# Antibody Fv design against a PIN domain-containing protein

The target was a PIN domain-containing protein from Methanosarcinales.

Target sequence: MKKDLSAYPGVVVDTGVWIEYFLETTLGRKFKEKIVESRISIYISETVVSEIFYVFCRQKGFQEAKKKINMVLDGAEVIEGREIQMIAGKYKCERAISLSDCFTMAVSKSIGSPALFKEEEEILLEINKKAFDVELFFLENI

Starting Fv: VH: QVQLVQSGAEVKKPGESVKVSCKASGYTFTNYLIHWVRQAPGQGLEWMGWIFPYSGKTQYNEKFKGRVTITADKSTSTAYMELSSLRSEDTAVYYCARLSNGENYWGQGTTVTVSS VL: DIQMTQSPSSLSASVGDRVTITCKASQNVFKYLAWYQQKPGKAPKLLISSASRLQSGVPSRFSGSGSGTDFTLTISSLQPEDFATYFCQQYDNDPYTFGQGTKVEIK

The predicted pose of the binder on its target:
Amino acid sequence: MKKDLSAYPGVVVDTGVWIEYFLETTLGRKFKEKIVESRISIYISETVVSEIFYVFCRQKGFQEAKKKINMVLDGAEVIEGREIQMIAGKYKCERAISLSDCFTMAVSKSIGSPALFKEEEEILLEINKKAFDVELFFLENI
Amino acid sequence: QVQLVQSGAEVKKPGESVKVSCKASGYTFTNYLIHWVRQAPGQGLEWMGWIFPYSGKTQYNEKFKGRVTITADKSTSTAYMELSSLRSEDTAVYYCARLSNGENYWGQGTTVTVSS
Amino acid sequence: DIQMTQSPSSLSASVGDRVTITCKASQNVFKYLAWYQQKPGKAPKLLISSASRLQSGVPSRFSGSGSGTDFTLTISSLQPEDFATYFCQQYDNDPYTFGQGTKVEIK
């Protein structure tokens, strides 16, 4: 049976999804309607904070980056700690994905919530080679 | 249900090429790797390479580099493996397989015989 | 390339016996190890993935253990349909490599 993301009490959201949200793309509006406006709790890794900051800092400067981070933190909880860092390191040791993606996976593993990514070749290829031990959803498919 | 159906047996002479097809059904063809594995008579399994139809990316076993080409046709959900400059030691059963996510589906195998 | 060495190469056993097959990798493959069963004229059938994850439809008498370089497949009570050749396979890194096989024969 195909599981629906709405059946979970929370979701760990990767940077690419937030970028779609702030750029108000078709996928970003989908995230808003299905997740942000729902009762689902939103979690992020500490690296997502840094990534959102530098993306918007490069586009429009420090004040815009701070504004975007404040908007994220108003609706999402940062999950961090030594356990997360060590789980992310273990994933990076074994997997051909970015360290930031490993942090999102580590949060998902630690709290038992599914992870939500934007579809990209690197992640799709890795799950084909080596299945992950956490539930994964792609924004394109929710 | 997932199925991989391969083309029929081939008899070839040394120096020729062979192209084996693998038609996939029952799943989203582009989302999964297709592997090619061969088995010589009375011997173990030997991985030849894979293709990811999503992007067309391939990876080959270095043993076969320069002689093997793996392709995919999204419109027909069909993968192909071509082995060139055939030698008698290439006589084997050739399998296509989906070996991802703890789910394995194998084609029925294609016997390629290389004899002079 | 990662070499996969199985022991024994063959064994004879009776129905009801406990059978143990080992597989040694030449370098760390973490848990990315699969076990296959193959009968003559047939494609391999996956039994175990991730070293110990039993596949759907595979009888519970099959189990796998190990990580890193040393792995074990166990058949707790051999049945008539279990006489076959068993292969381990690492999928940690390219090229994927298989053990040479262990033939389980009737005693």

Every structure and every effect on binding described here came from a computational prediction, and none was measured.

## The CDR-L1 aromatics

The first design carried L:Tyr32Trp and came out level with the starting Fv in the prediction. (H: and L: mark the binder's heavy and light chains, each numbered sequentially; target residues have no prefix.) The tyrosine had hydrogen-bonded to Glu94 and Arg95 while resting against Glu94 and Lys130. Tryptophan lay against all three without those bonds, and H:Lys57 slipped off Leu125. The broader ring may have made up for the missing hydroxyl. The starting Fv remained the baseline, the best design so far and the parent of the next.

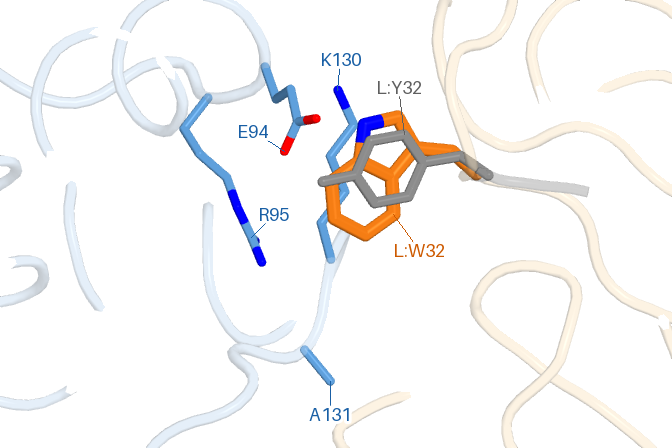
L:Tyr32Trp is shown with the old side chain in gray, the new one in orange, and target residues Glu94, Arg95, Lys130 and Ala131 in blue. These views use one predicted model apiece and draw its polar contacts as dashes; only those that persist from model to model count as bonds in the text.

In the same loop, L:Phe30Trp left predicted binding about the same. Either ring lay against Cys93 and Glu94, so the added bulk found no new partner, and the mutation was not kept.

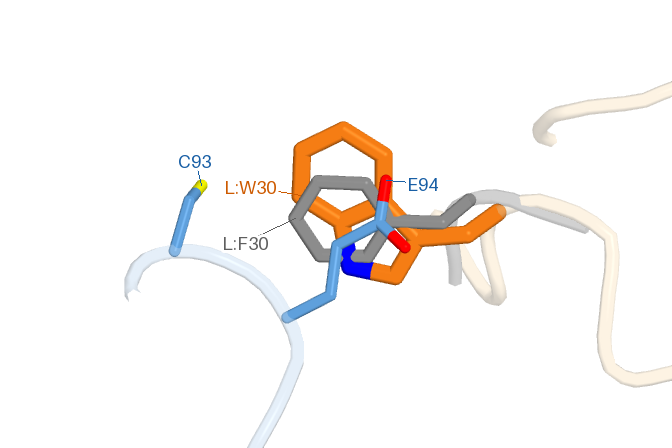
L:Phe30Trp is shown beside target Cys93 and Glu94.

## CDR-L1 and the heavy-chain loops around Leu125 and Asn128

Combining H:Leu33Ala in CDR-H1 with L:Tyr32Asp put the design far behind in the prediction. The Fv could not be placed reliably on the target, so its new contacts were unknown. In the baseline, the leucine had nestled against Leu125 and Asn128, with a backbone hydrogen bond to the latter. Alanine would offer much less surface there, while aspartate would replace a ring with a negative charge near Glu94. Either could have contributed, and both were dropped.

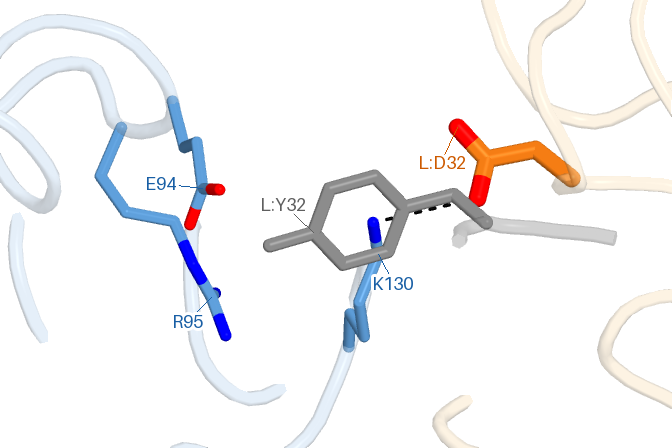
L:Tyr32Asp is shown with target Glu94, Arg95 and Lys130.

The CDR-H2 pair H:Tyr54Trp and H:Lys57Tyr was predicted to diminish binding sharply and was discarded. H:Tyr54 had leaned on Glu121 and Leu124, and H:Lys57 on Leu125. The bulkier side chains may have crowded this target helix, but no trustworthy complex emerged to confirm that.

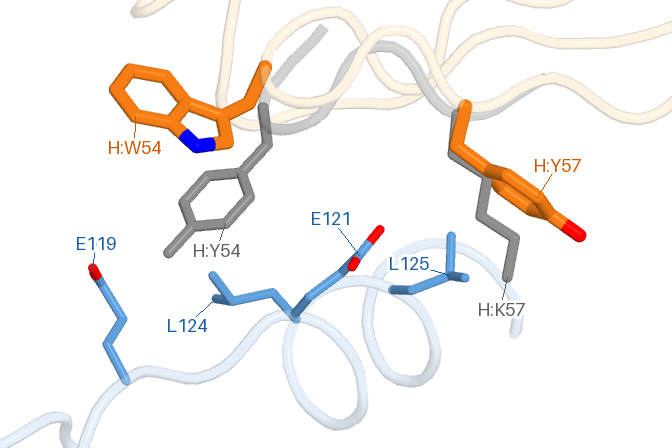
H:Tyr54Trp and H:Lys57Tyr are overlaid on the baseline's pose, near target Glu119, Glu121, Leu124 and Leu125.

With H:Tyr32Phe in CDR-H1 and H:Ser100Lys in CDR-H3, the prediction was essentially unchanged, and the baseline stood. Both tyrosine and phenylalanine only grazed Asn128. The serine had sat against Asn128 and hydrogen-bonded to it, whereas lysine merely brushed Ile127 and Asn128. H:Lys57 also came away from Leu125. The tie suggested that neither this contact nor the serine's hydrogen bond was essential.

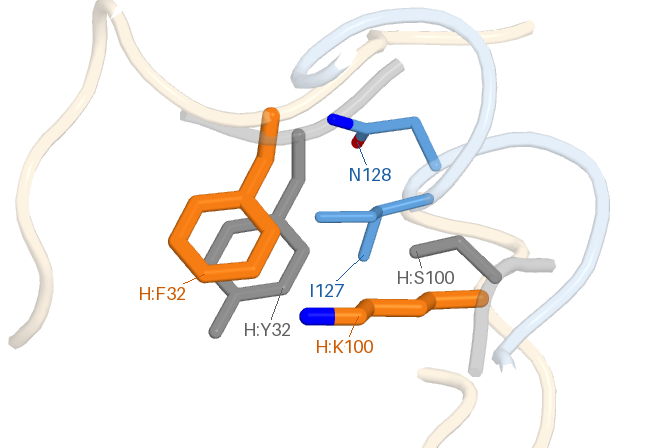
H:Ser100Lys and H:Tyr32Phe are shown near target Ile127 and Asn128.

L:Tyr32Thr, made alone, came out far behind the baseline in the prediction and was not kept. No dependable binding geometry was found. Threonine has a hydroxyl but is probably too short to reach across Glu94, Arg95 and Lys130 as tyrosine had. Since tryptophan had been tolerated, the large ring appeared to matter more than the hydroxyl.

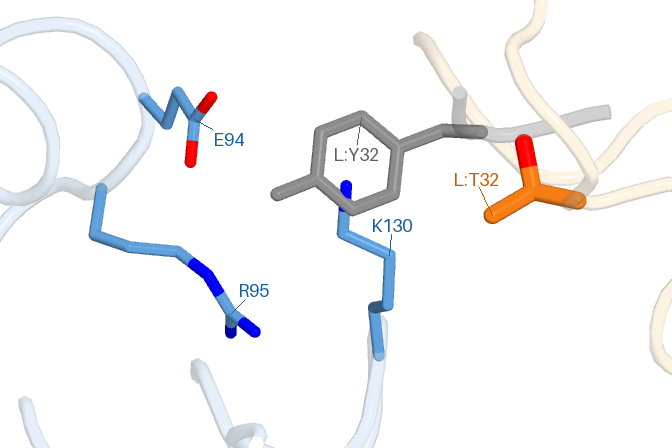
L:Tyr32Thr is shown with target Glu94, Arg95 and Lys130.

H:Asn31Lys in CDR-H1, together with L:Lys31Glu in CDR-L1, was predicted to boost binding. H:Lys31 preserved the asparagine's backbone hydrogen bond to Asn128 and also reached Glu119, lying against it and forming a salt bridge. L:Lys31 had had no stable partner, and its replacement sat near the like charge of target Glu94. H:Lys57 again lost its hold on Leu125. The new salt bridge was a plausible source of the gain, although neither mutation was tested alone. Both entered the baseline.

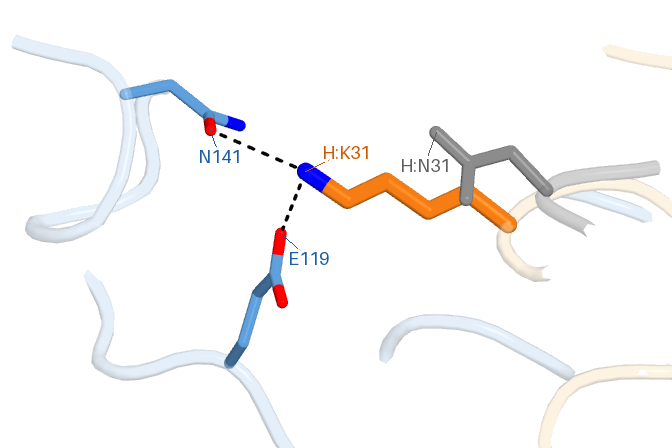
H:Asn31Lys is shown with target Glu119 and Asn141.

## The hydrophobic patch at Leu125

A design with H:Trp50Asp and H:Phe52Trp, both in CDR-H2, fell far behind the new baseline in the prediction. H:Trp50 had covered Leu125 and Lys129, but aspartate made no lasting contact. H:Trp52 retained the phenylalanine's partners, Glu121, Leu124 and Leu125, while H:Tyr54 lost Leu124. New contacts from H:Leu33 to Lys129 and from H:Asn101 to Ala131 did not compensate. Putting a small charged group beside Leu125 was a likely cost, though the larger ring at H:52 may have shared the blame. Neither mutation was kept.

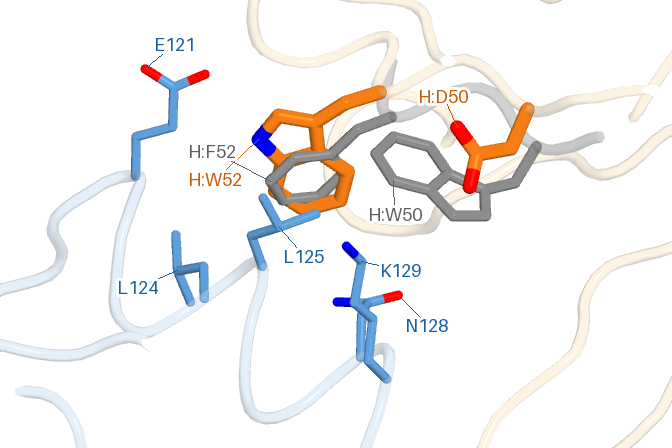
H:Phe52Trp and H:Trp50Asp are shown with target Glu121, Leu124, Leu125, Asn128 and Lys129.

H:Leu33Phe was predicted to diminish binding and was set aside. Phenylalanine kept the leucine's contacts with Leu125 and Asn128, including the backbone hydrogen bond, and extended to Lys129. H:Lys57 returned to Leu125 and H:Asn101 met Ala131, but H:Trp50 lost Lys129. The ring may have competed with the neighboring tryptophan for space, so that touching more of the target did not mean a better fit.

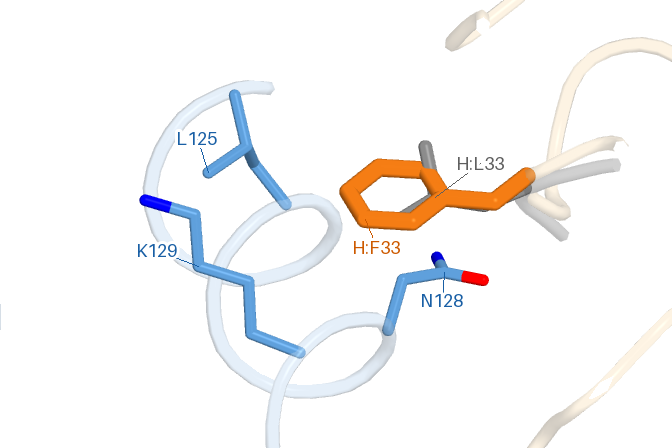
H:Leu33Phe is shown beside target Leu125, Asn128 and Lys129.

Pairing H:Leu33Gln with L:Tyr32Val gave a design that came out behind in the prediction, leaving the baseline unchanged. Glutamine stayed against Leu125 and hydrogen-bonded to Asn128, but lacked the leucine's close fit to that residue. Valine held none of the tyrosine's contacts with Glu94, Arg95 and Lys130.

The effects spread: H:Trp50 left Lys129, L:Tyr91 left Lys130, and L:Glu31 was no longer close to Glu94. Meanwhile H:Tyr32 settled against Asn128, and H:Asn101 gained a backbone-to-backbone hydrogen bond with Asn128 and a contact with Lys130. The result fitted a preference for a ring at L:32 without isolating it.

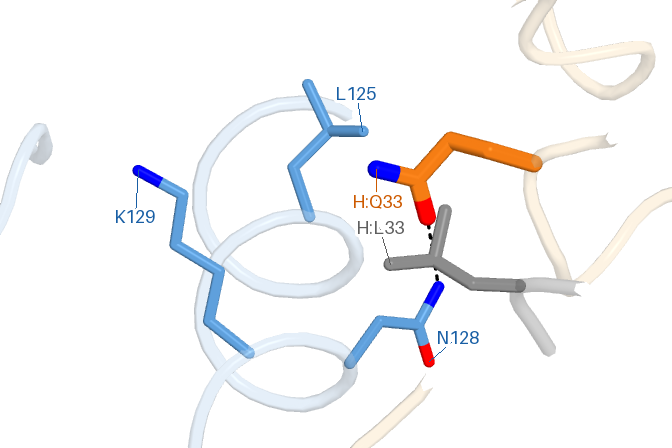
H:Leu33Gln is shown beside target Leu125, Asn128 and Lys129.

## The CDR3 loops and CDR-L1

In CDR-L3, L:Asp94Glu came out ahead in the prediction. The aspartate had made no consistent contact with the target, whereas glutamate formed a salt bridge with Lys129. Because the charge was unchanged, the extra methylene group probably supplied the necessary reach. This design became the baseline.

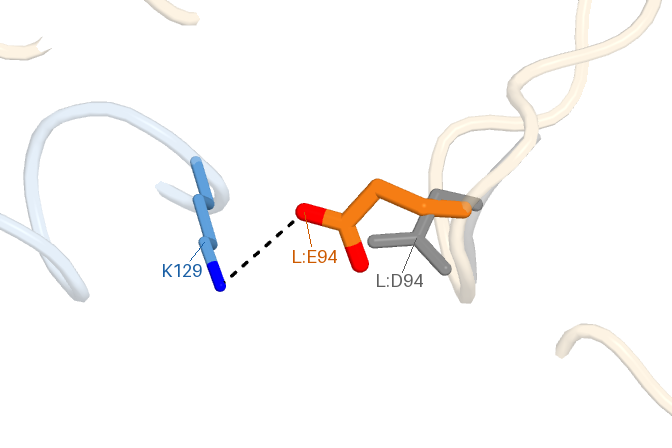
L:Asp94Glu is shown with target Lys129.

Adding H:Asn104Asp in CDR-H3 along with L:Tyr32Trp was predicted to boost binding, and both were carried forward. Neither residue at H:104 engaged the target steadily. Tryptophan lay against Glu94, Arg95 and Lys130, as tyrosine had in this baseline, but gave up the hydrogen bonds. H:Lys31 fitted less closely against Glu119 while keeping its salt bridge. These contacts did not explain the gain. L:Tyr32Trp alone had been neutral, but on an earlier baseline, so the credit could not be assigned to either mutation.

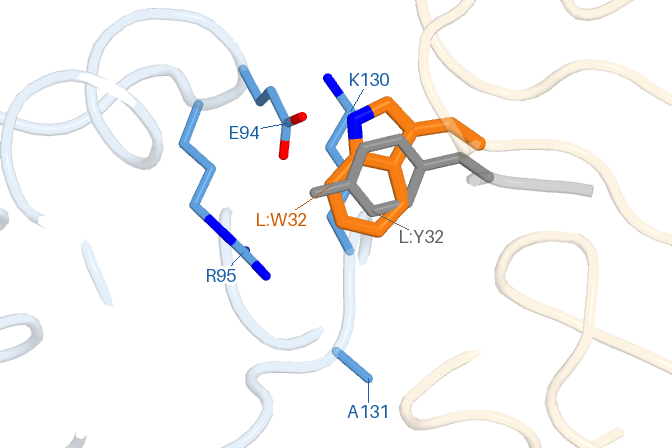
L:Tyr32Trp is shown with target Glu94, Arg95, Lys130 and Ala131.

## The heavy chain along the Glu121 helix

H:Phe52Arg caused a large drop in predicted binding and was rejected. The phenylalanine had lain across Glu121, Leu124 and Leu125, and with arginine the Fv's position became uncertain. Arginine could in principle pair with Glu121, but its charged tip was probably a poor match for the leucines.

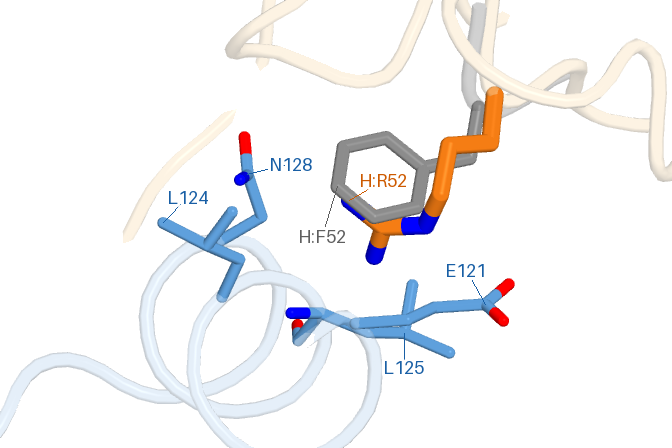
H:Phe52Arg is overlaid on the baseline's pose, near target Glu121, Leu124, Leu125 and Asn128.

Further along CDR-H2, H:Ser55Thr came out behind in the prediction, so serine stayed. Threonine preserved the hydrogen bond to Glu121 and also pressed against that residue. Its methyl group may have been awkward in this turn, but the contacts showed no clear cause for the loss.

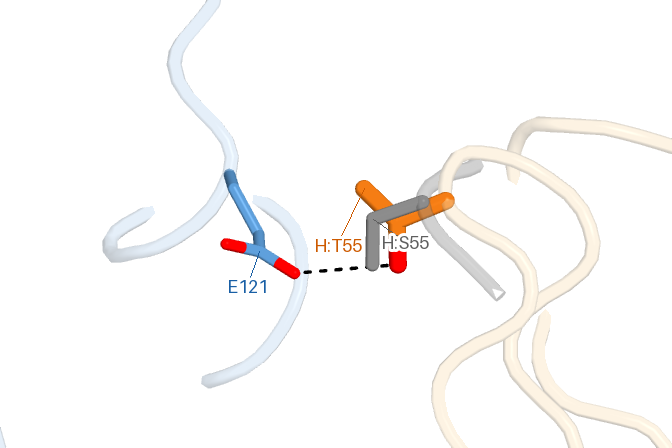
H:Ser55Thr is shown beside target Glu121.

Together, H:Lys57Gly in CDR-H2 and H:Asn101His in CDR-H3 were predicted to diminish binding, and neither was adopted. The lysine had by then only skimmed Glu121 and Leu125, and glycine had no regular partner. Histidine rested on Ile127, where asparagine had lightly touched Ile127, Asn128 and Ala131. H:Ser55 also drew against Glu121. With so little contact lost, the cause was unclear, although glycine may have loosened its loop.

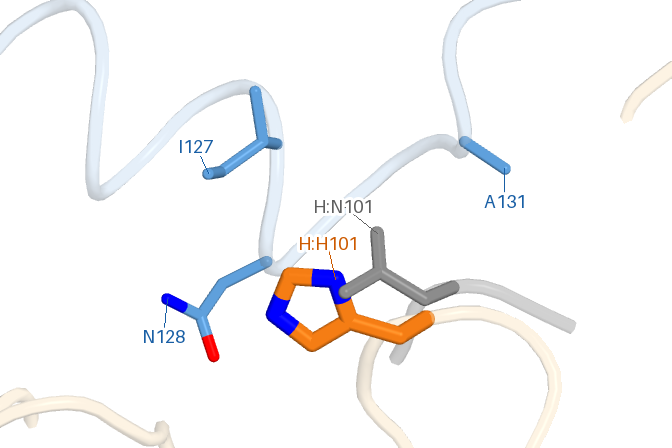
H:Asn101His is shown with target Ile127, Asn128 and Ala131.

## The light chain at the Lys130 loop

L:Arg53Asp in CDR-L2 with L:Tyr91Lys in CDR-L3 landed far behind the baseline in the prediction, and both were dropped. Aspartate lost the arginine's faint contact with Ala131 and Phe132. L:Tyr91 had lain against Lys130, whereas lysine only grazed Lys129 and Lys130. L:Phe30 and L:Trp32 both came off target Glu94, though H:Asn101 gained Ala131. Repulsion between the new lysine and the target's lysines could have unsettled the light chain, but the mutations were not tested separately.

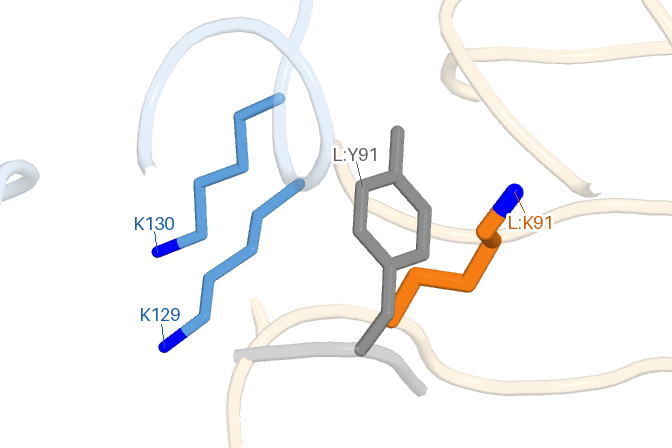
L:Tyr91Lys is shown near target Lys129 and Lys130.

## The whole interface

The best design carried H:Asn31Lys, H:Asn104Asp, L:Lys31Glu, L:Tyr32Trp and L:Asp94Glu. It came out far ahead of the starting Fv in the prediction, with a confidently modelled interface. In this complex L:Glu31 formed a salt bridge with Lys90, which may have offset its closeness to target Glu94.

Final Fv: VH: QVQLVQSGAEVKKPGESVKVSCKASGYTFTKYLIHWVRQAPGQGLEWMGWIFPYSGKTQYNEKFKGRVTITADKSTSTAYMELSSLRSEDTAVYYCARLSNGEDYWGQGTTVTVSS VL: DIQMTQSPSSLSASVGDRVTITCKASQNVFEWLAWYQQKPGKAPKLLISSASRLQSGVPSRFSGSGSGTDFTLTISSLQPEDFATYFCQQYDNEPYTFGQGTKVEIK

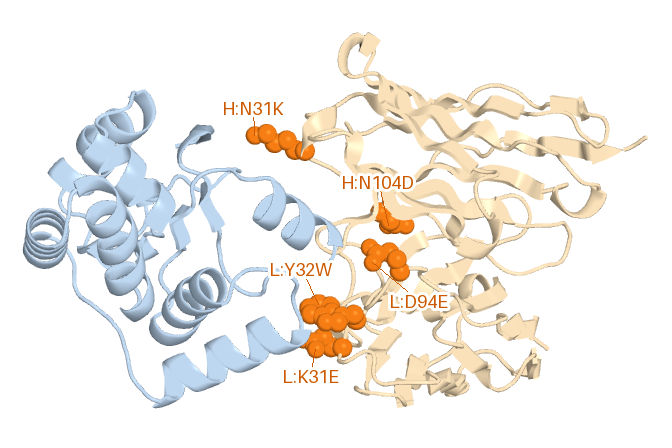
The whole final complex is shown with the target in pale blue, the binder in pale orange, and the side chains that differ from the start as orange spheres.

On the heavy chain, the predictions favored a hydrophobic and aromatic surface over the target helix from Glu121 to Lys129, supplied by H:Leu33, H:Trp50, H:Phe52 and H:Tyr54, with the small H:Ser55 hydrogen-bonding to Glu121. On the light chain, they favored rings at L:30 against Cys93 and Glu94, and at L:32 across Glu94, Arg95 and Lys130. L:Tyr91 and the acidic L:Asp92 also held Lys130. Around this core, the favored designs had charged side chains long enough to reach an opposite charge: H:Lys31 to Glu119, L:Glu31 to Lys90 and L:Glu94 to Lys129, of which only the last was tested alone.

The predictions argued against threonine at L:32, arginine at H:52, and extra bulk at H:33 or H:55. Less directly, the paired mutations warned against shrinking H:33, placing a charge at H:50 or L:91, or enlarging H:54 and H:57 together. Overall, the predictions favored keeping the hydrophobic and aromatic core and adding salt bridges at its rim.